A minibinder against a DUF4148 domain-containing protein from Betaproteobacteria

The target is a DUF4148 domain-containing protein from Betaproteobacteria, and the binder is a minibinder of 80 residues.

Target sequence: MRISPIALVLFGALSLPAFAQAPAKDPTATPGIDKRRATQQQRIDQGVASGQITEREAARLQKGQARVERMKERAKADGKVTKQERARIHQAQNVESRKIAREKRDRQQRR

Starting binder sequence: SLLSELLSSLTPSQRNKVQDIIATAMDLGADGNDGINSRQYRKQLRVLSRRQRRLLRRYRRREGFKSNKEYFESLGRAIF

Folding the sequences together gives this model.
Amino acid sequence: MRISPIALVLFGALSLPAFAQAPAKDPTATPGIDKRRATQQQRIDQGVASGQITEREAARLQKGQARVERMKERAKADGKVTKQERARIHQAQNVESRKIAREKRDRQQRR
Amino acid sequence: SLLSELLSSLTPSQRNKVQDIIATAMDLGADGNDGINSRQYRKQLRVLSRRQRRLLRRYRRREGFKSNKEYFESLGRAIF
Repeated sequence: MRISPIALVLFGALSLPAFAQAPAKDPTATPGIDKRRATQQQRIDQGVASGQITEREAARLQKGQARVERMKERAKADGKVTKQERARIHQAQNVESRKIAREKRDRQQRR
Repeated sequence: SLLSELLSSLTPSQRNKVQDIIATAMDLGADGNDGINSRQYRKQLRVLSRRQRRLLRRYRRREGFKSNKEYFESLGRAIF
């Protein structure tokens, strides 16, 4: 079973290689960072919708998300995201994950 | 399947933590084998029960992945 060679094909002038929407050799690809961004956003949104996170707390969490996004953008700027940059960004996302969990837990205990 | 059985057994908290672990491993292993060391990975998986870890270990063994990168990418397709 192969993980990466099958491409999401886009209609366009350039025939994309298999799995070109997430190319196996893109040195700026950050699929794990991107998936964590999405899941962390879902956790924040769900917390607001359920009342576990106030709008003020959500605003603070979104600032943290924006900071991580800026780290990612800067790492991509020179055409390659190094392993050290990837590790640093994932560590920042670990911090954000713990912040989200803390805000949800505090609300459960209060109301 | 072993993987399907594991995924269906995860609590929401376990699922979030496993997603974080796998996403990190997918990115850190993308250019080679300099990702998560095996001791750190095993420690992080302690959020899972003994049965869940056994299912994950059996899955990896049955599939016969040639590298950590291939293994983590297979998990990423399943859990995201």

The structures and binding effects described here are all computed estimates, not measurements, and experiments would be needed to confirm them.

The first variant, with the starting design as its parent, carried L28K. L28 sits on the binder's helix 2, where its nonpolar side chain lay against R86 and A87 of the target. Under L28K, binding to the target was predicted to be worse, and the parent was kept. K28 made no lasting contact with the target. A likely reason is charge: a lysine has little to gain beside the target's R86, which is also positive.

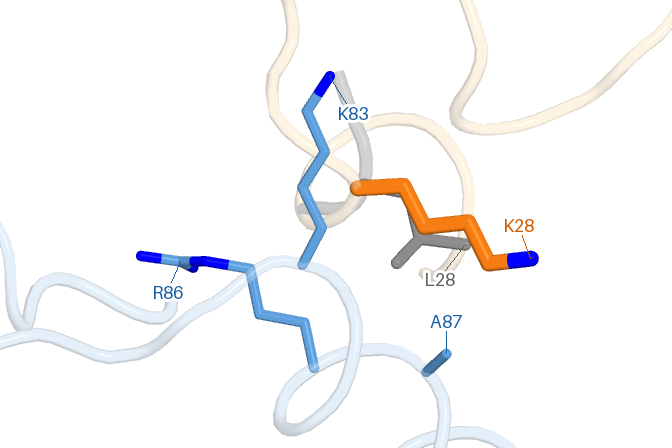
Close-up of L28K, with the old side chain in gray, the new one in orange and the target's K83, R86 and A87 in blue. The close-ups each come from a single predicted structure, whose polar contacts are dashed; the discussion ignores those that don't recur across predictions.

The next variant carried D31E, a change that keeps the negative charge and lengthens the side chain. D31 lies in a loop of the binder and made only marginal contact with the target's V81, K83 and R86. Our model suggests that D31E does not appreciably affect recognition of the target, so the parent stayed in place. E31 did form a salt bridge with the target's K83, and the binder's N16 came to rest against R43, yet the prediction hardly moved. Perhaps a salt bridge at this spot is too exposed to add much.

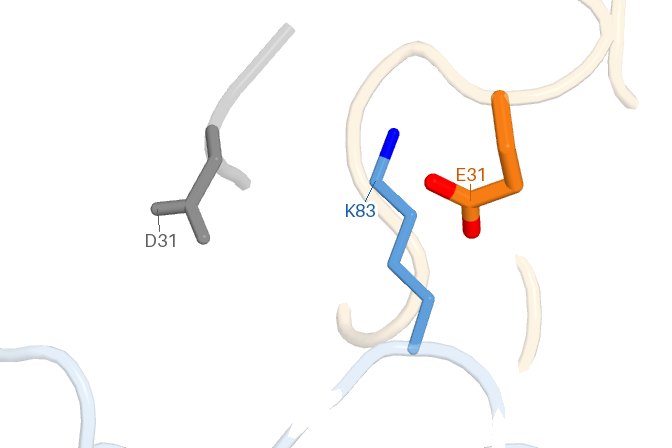
Close-up of D31E, with the old binder laid onto the new pose and the target's K83 drawn.

E73W was tried next, on helix 5 of the binder. E73 had no lasting contact with the target, so the change put a large aromatic side chain where an idle acid had been. Computationally, the binder carrying E73W bound comparably to the parent, which was retained. W73 did find partners, resting against the target's Q21, A22, P23 and P31, but the whole pose shifted as well. The new contacts may have been offset by that movement; the contacts alone don't settle it.

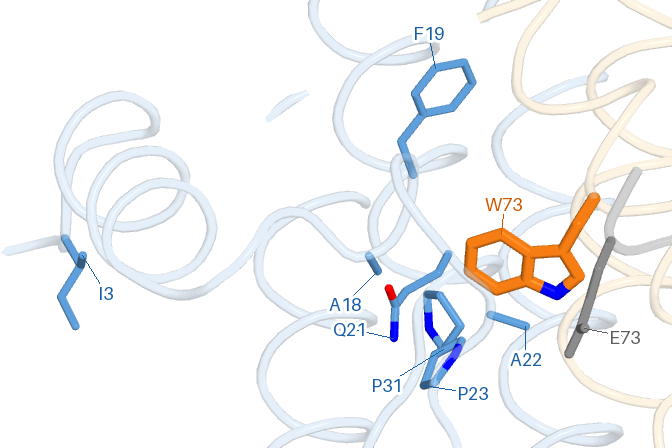
Close-up of E73W, with the target's I3, A18, F19, Q21, A22, P23 and P31 drawn.

Attention then returned to helix 2 with A23D. A23 is a small residue that nestled against G32 and R36 of the target. The binder bearing A23D was predicted to engage the target far less tightly than the parent does, and the change was dropped. The model no longer gave a placement of the binder that could be trusted, so there are no new contacts to interpret. It is tempting to expect an acid to do well near R36, but aspartate is also larger and more polar than alanine, and that may be what this position refuses.

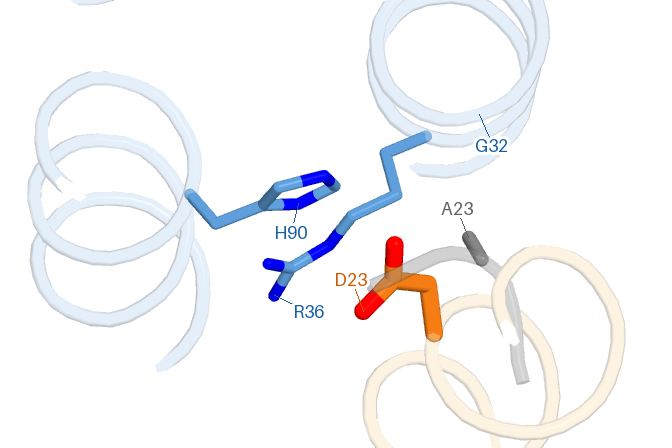
Close-up of A23D, with the target's G32, R36 and H90 drawn.

A23N tested the same position in the same parent, with a side chain of nearly the same size as aspartate but no charge. A23 was still the small residue against the target's G32 and R36. Under A23N, binding to the target was predicted to be far worse, and the parent was unchanged. Again no dependable pose emerged. Since the charged and the neutral variant both failed in the prediction, the shared features, added bulk and polarity, are the likelier problem.

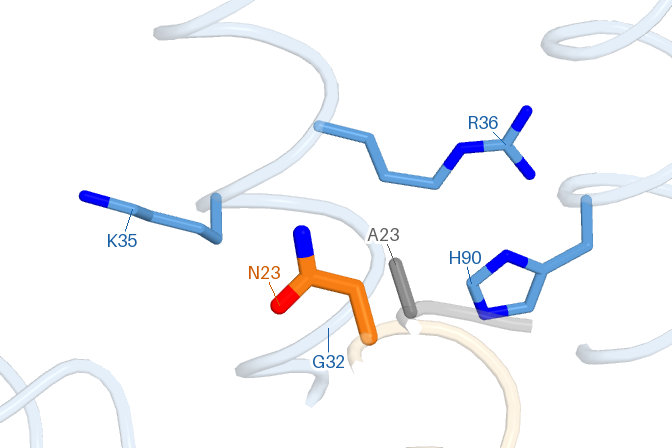
Close-up of A23N, with the target's G32, K35, R36 and H90 drawn.

E70R reversed a charge on helix 5. E70 had no lasting contact with the target. Our model suggests that E70R does not noticeably affect recognition of the target, and the parent was kept. R70 made no lasting contact either, which fits a position that lies outside the working interface.

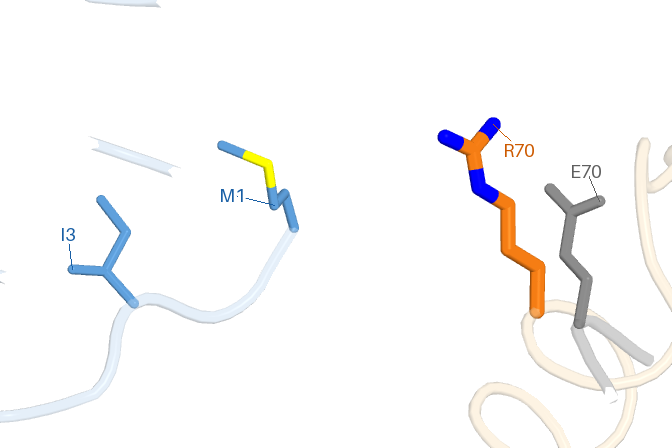
Close-up of E70R, with the target's M1 and I3 drawn.

T24I came next, on helix 2. T24 packed against the target's H90 and also hydrogen-bonded to it, so the change gave up a polar contact for a larger, purely nonpolar side chain. Computationally, the binder carrying T24I bound favorably compared with the parent, and it became the new parent. I24 still packed against H90, and the binder's L28 now reached K83 as well, while the hydrogen bond from the binder's D20 to the target's S97 disappeared. The likely gain is from greater nonpolar contact, enough in the model to outweigh two lost hydrogen bonds.

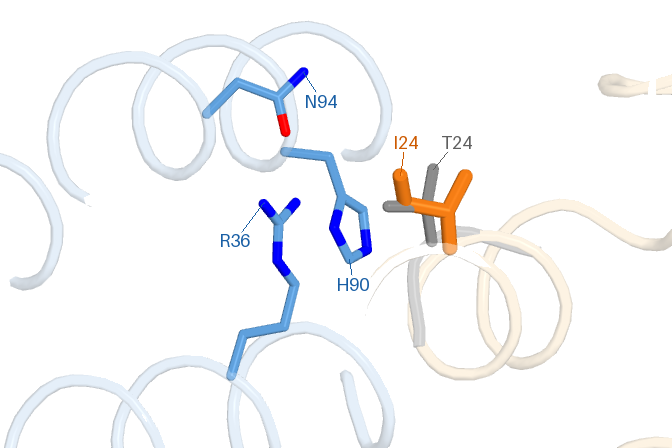
Close-up of T24I, with the target's R36, H90 and N94 drawn.

With I24 in place, the next variant added F80L. F80 is the binder's last residue, in a loop, and its ring lay against the target's K35. The binder bearing F80L was predicted to engage the target far less tightly than the parent does, so F80 stayed. L80 still packed against K35, and I24 picked up a contact with R36, but L28 lost its hold on K83. Those modest shifts don't fully explain so large a drop; the loss of the aromatic ring beside a lysine is a plausible part of it.

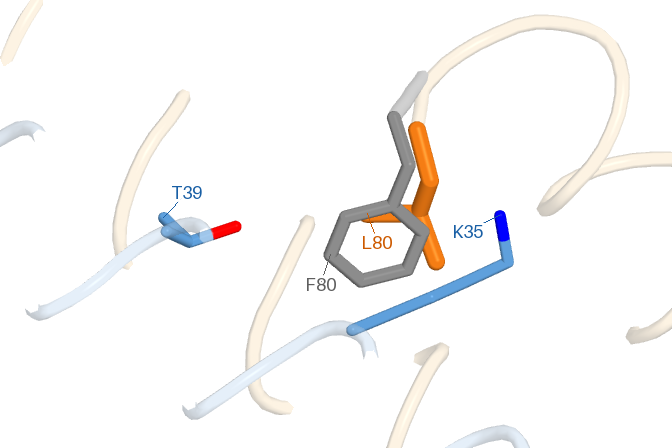
Close-up of F80L, with the target's K35 and T39 drawn.

I24R revisited the position that had just changed, replacing the isoleucine that packed against the target's H90 with a long, positively charged side chain. Under I24R, binding to the target was predicted to be worse, and I24 was kept. R24 still lay against H90, so contact as such was not what was lost. More probably, a charged group is a poor substitute for a nonpolar one here, with the target's R36 close by.

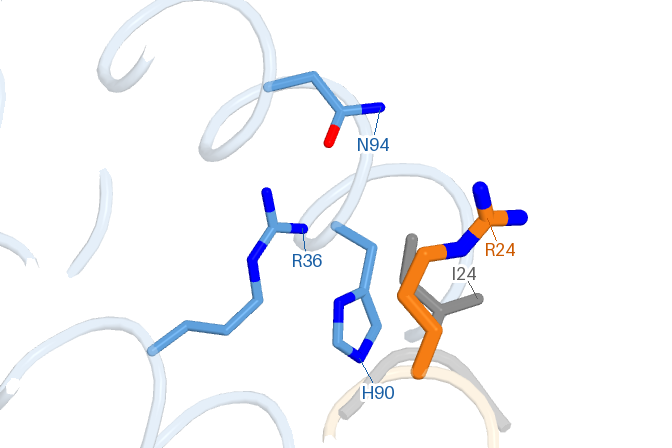
Close-up of I24R, with the target's R36, H90 and N94 drawn.

I24S tried a small polar side chain in the same place, again where I24 packed against H90. Our model suggests that I24S strongly hinders recognition of the target, and the parent stood. S24 kept some contact with H90, but L28 no longer packed against K83. Serine offers much less nonpolar surface than isoleucine, which probably accounts for at least part of the loss.

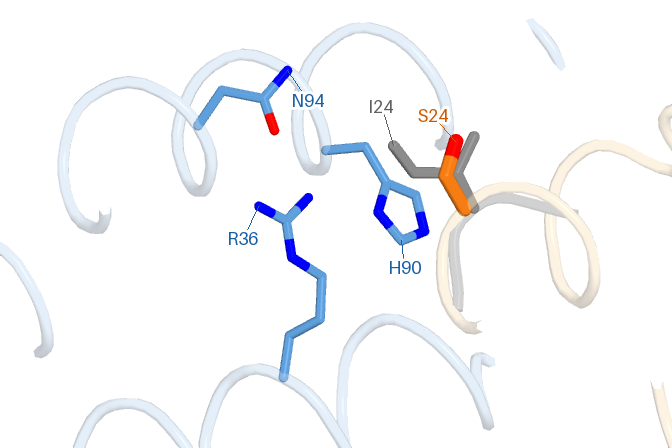
Close-up of I24S, with the target's R36, H90 and N94 drawn.

D27G removed a whole side chain from helix 2. D27 was the busiest residue in the interface: it packed against the target's T30, P31, G32 and H90, hydrogen-bonded to the backbone of G32 and I33 and to H90, and formed a salt bridge with R86. Computationally, the binder carrying D27G bound very unfavorably compared with the parent, which was retained. No reliable pose was left. Glycine has no side chain with which to replace any of those contacts.

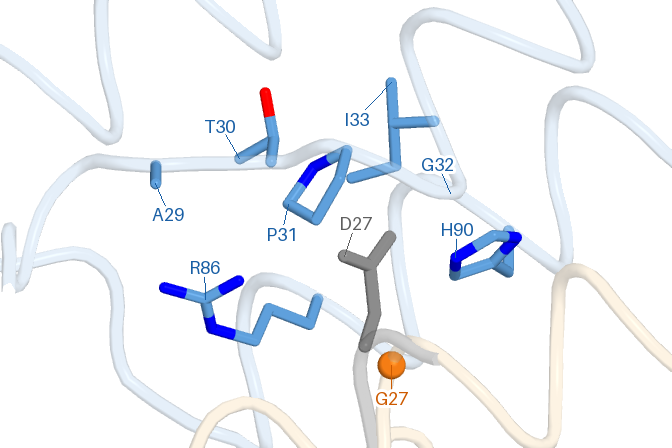
Close-up of D27G, with the variant laid onto the earlier design's pose and the target's A29, T30, P31, G32, I33, R86 and H90 drawn.

L28E put an acid where lysine had been tried before. In this parent, L28 packed against the target's K83, R86 and A87, and its backbone hydrogen-bonded to K83. The binder bearing L28E was predicted to engage the target far less tightly than the parent does, and L28 stayed. The pose shifted, E28 only grazed K83, and the binder's A30 moved against P31. An acid might have been expected to suit K83 and R86, so the need here seems to be for a nonpolar side chain rather than a matching charge.

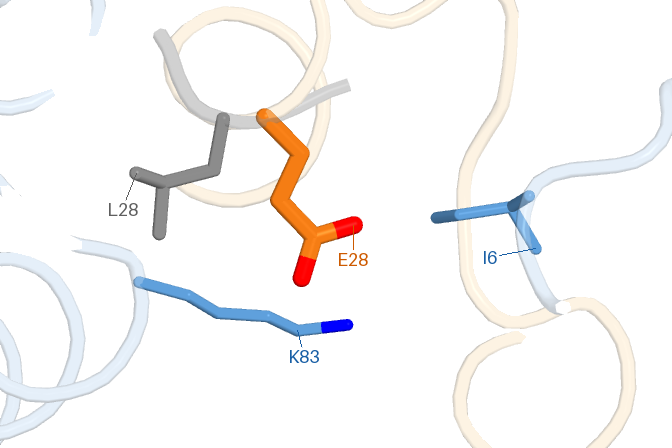
Close-up of L28E, with the old binder laid onto the new pose and the target's I6 and K83 drawn.

F80H returned to the binder's final residue, exchanging the phenylalanine that packed against K35 for a smaller, more polar ring. Under F80H, binding to the target was predicted to be far worse, and F80 was kept. The pose shifted and H80 had only a faint contact with K35. Because histidine is itself aromatic, a ring alone appears not to be enough; the size and nonpolar character of phenylalanine probably matter too.

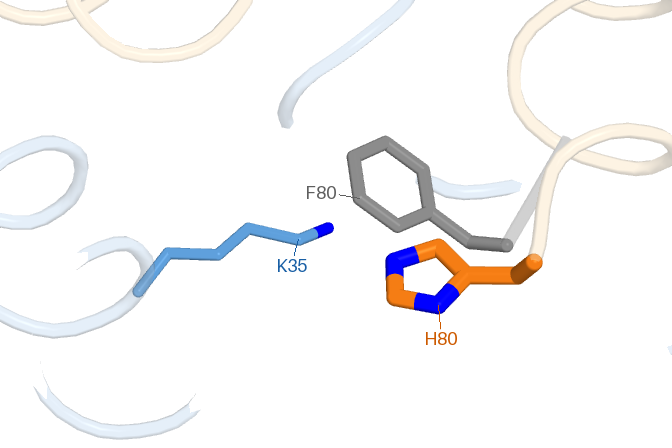
Close-up of F80H, with the old binder laid onto the new pose and the target's K35 drawn.

D27N was a subtler test than glycine. It keeps nearly the same size and the ability to hydrogen-bond, but removes the negative charge that D27 used in its salt bridge with the target's R86. Our model suggests that D27N severely hinders recognition of the target, and the parent was unchanged. Once more there was no trustworthy pose. The charge itself therefore looks important, presumably because of R86.

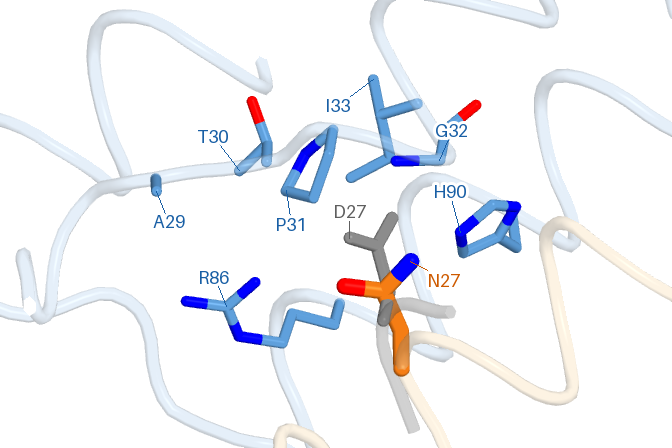
Close-up of D27N, with the variant laid onto the earlier design's pose and the target's A29, T30, P31, G32, I33, R86 and H90 drawn.

M26E changed the neighboring residue on helix 2. In the parent, M26 made only light contact with the target's P31 and G32. Computationally, the binder carrying M26E bound favorably compared with the parent, and it took over as parent. E26 packed against P31 and formed a salt bridge with K35, while N16 settled against R43 and I24 against R36. The opposite charges of E26 and K35 offer the simplest explanation.

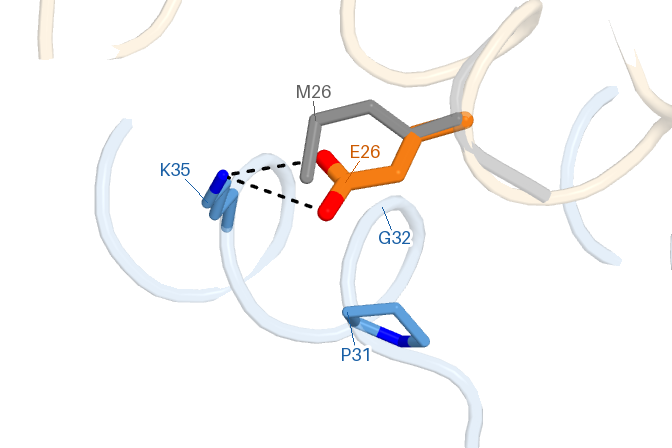
Close-up of M26E, with the target's P31, G32 and K35 drawn.

The last variant carried A30S, a small polar change in a binder loop. A30 had no lasting contact with the target. The binder bearing A30S was predicted to engage the target about as tightly as the parent does, so the change was not carried forward. S30 made no lasting contact either, although the pose shifted and D27 gained a contact with P31. A residue that doesn't touch the target would be expected to have little direct effect.

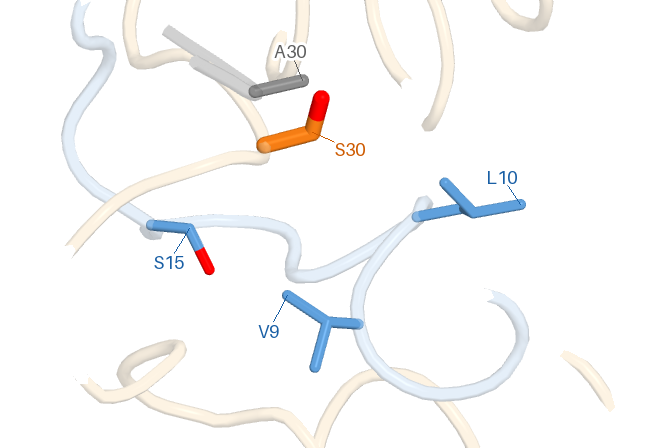
Close-up of A30S, with the old binder laid onto the new pose and the target's V9, L10 and S15 drawn.

The best design overall was therefore the starting binder with T24I + M26E, predicted to bind far better than the starting design.

Final binder sequence: SLLSELLSSLTPSQRNKVQDIIAIAEDLGADGNDGINSRQYRKQLRVLSRRQRRLLRRYRRREGFKSNKEYFESLGRAIF

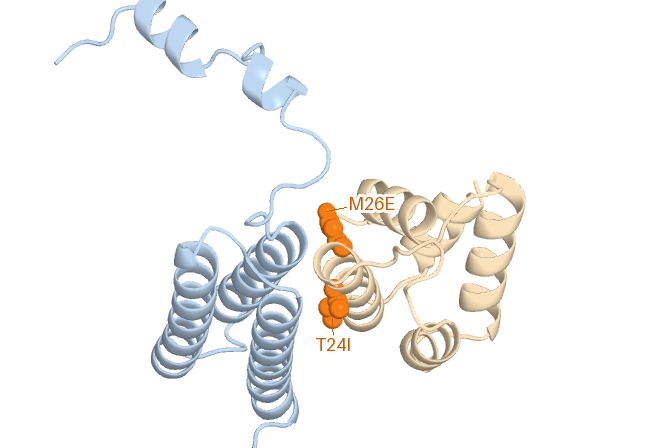
The whole final complex, with the target in pale blue, the binder in pale orange and the side chains that differ from the start as orange spheres.

Taken together, the predictions favor a binder that presents one face of helix 2 to this target, supported by its last residue. Position 27 calls for aspartate, whose charge and hydrogen bonds serve R86, H90 and the backbone of G32 and I33; neither glycine nor asparagine could stand in. Positions 24 and 28 favor nonpolar side chains: isoleucine over threonine, arginine or serine against H90, and leucine over lysine or glutamate beside K83, R86 and A87. Position 23 favors a small alanine against G32 and R36, and both polar replacements were predicted to do badly. Position 80 favors phenylalanine near K35, with leucine and histidine both much poorer. At position 26, glutamate was preferred to methionine, probably for its salt bridge with K35. D20 also pairs with R36 in the final model, though it was never varied.

The target offers many positive charges here, but the predictions don't favor acids everywhere: they helped at 26 and 27, and failed at 23 and 28. What to avoid is polarity at the nonpolar positions, bulk at 23 and any loss of charge at 27. Changes at 30, 31, 70 and 73 made little predicted difference, even when they created new contacts, so a new contact at the edge should not be taken as a gain in itself.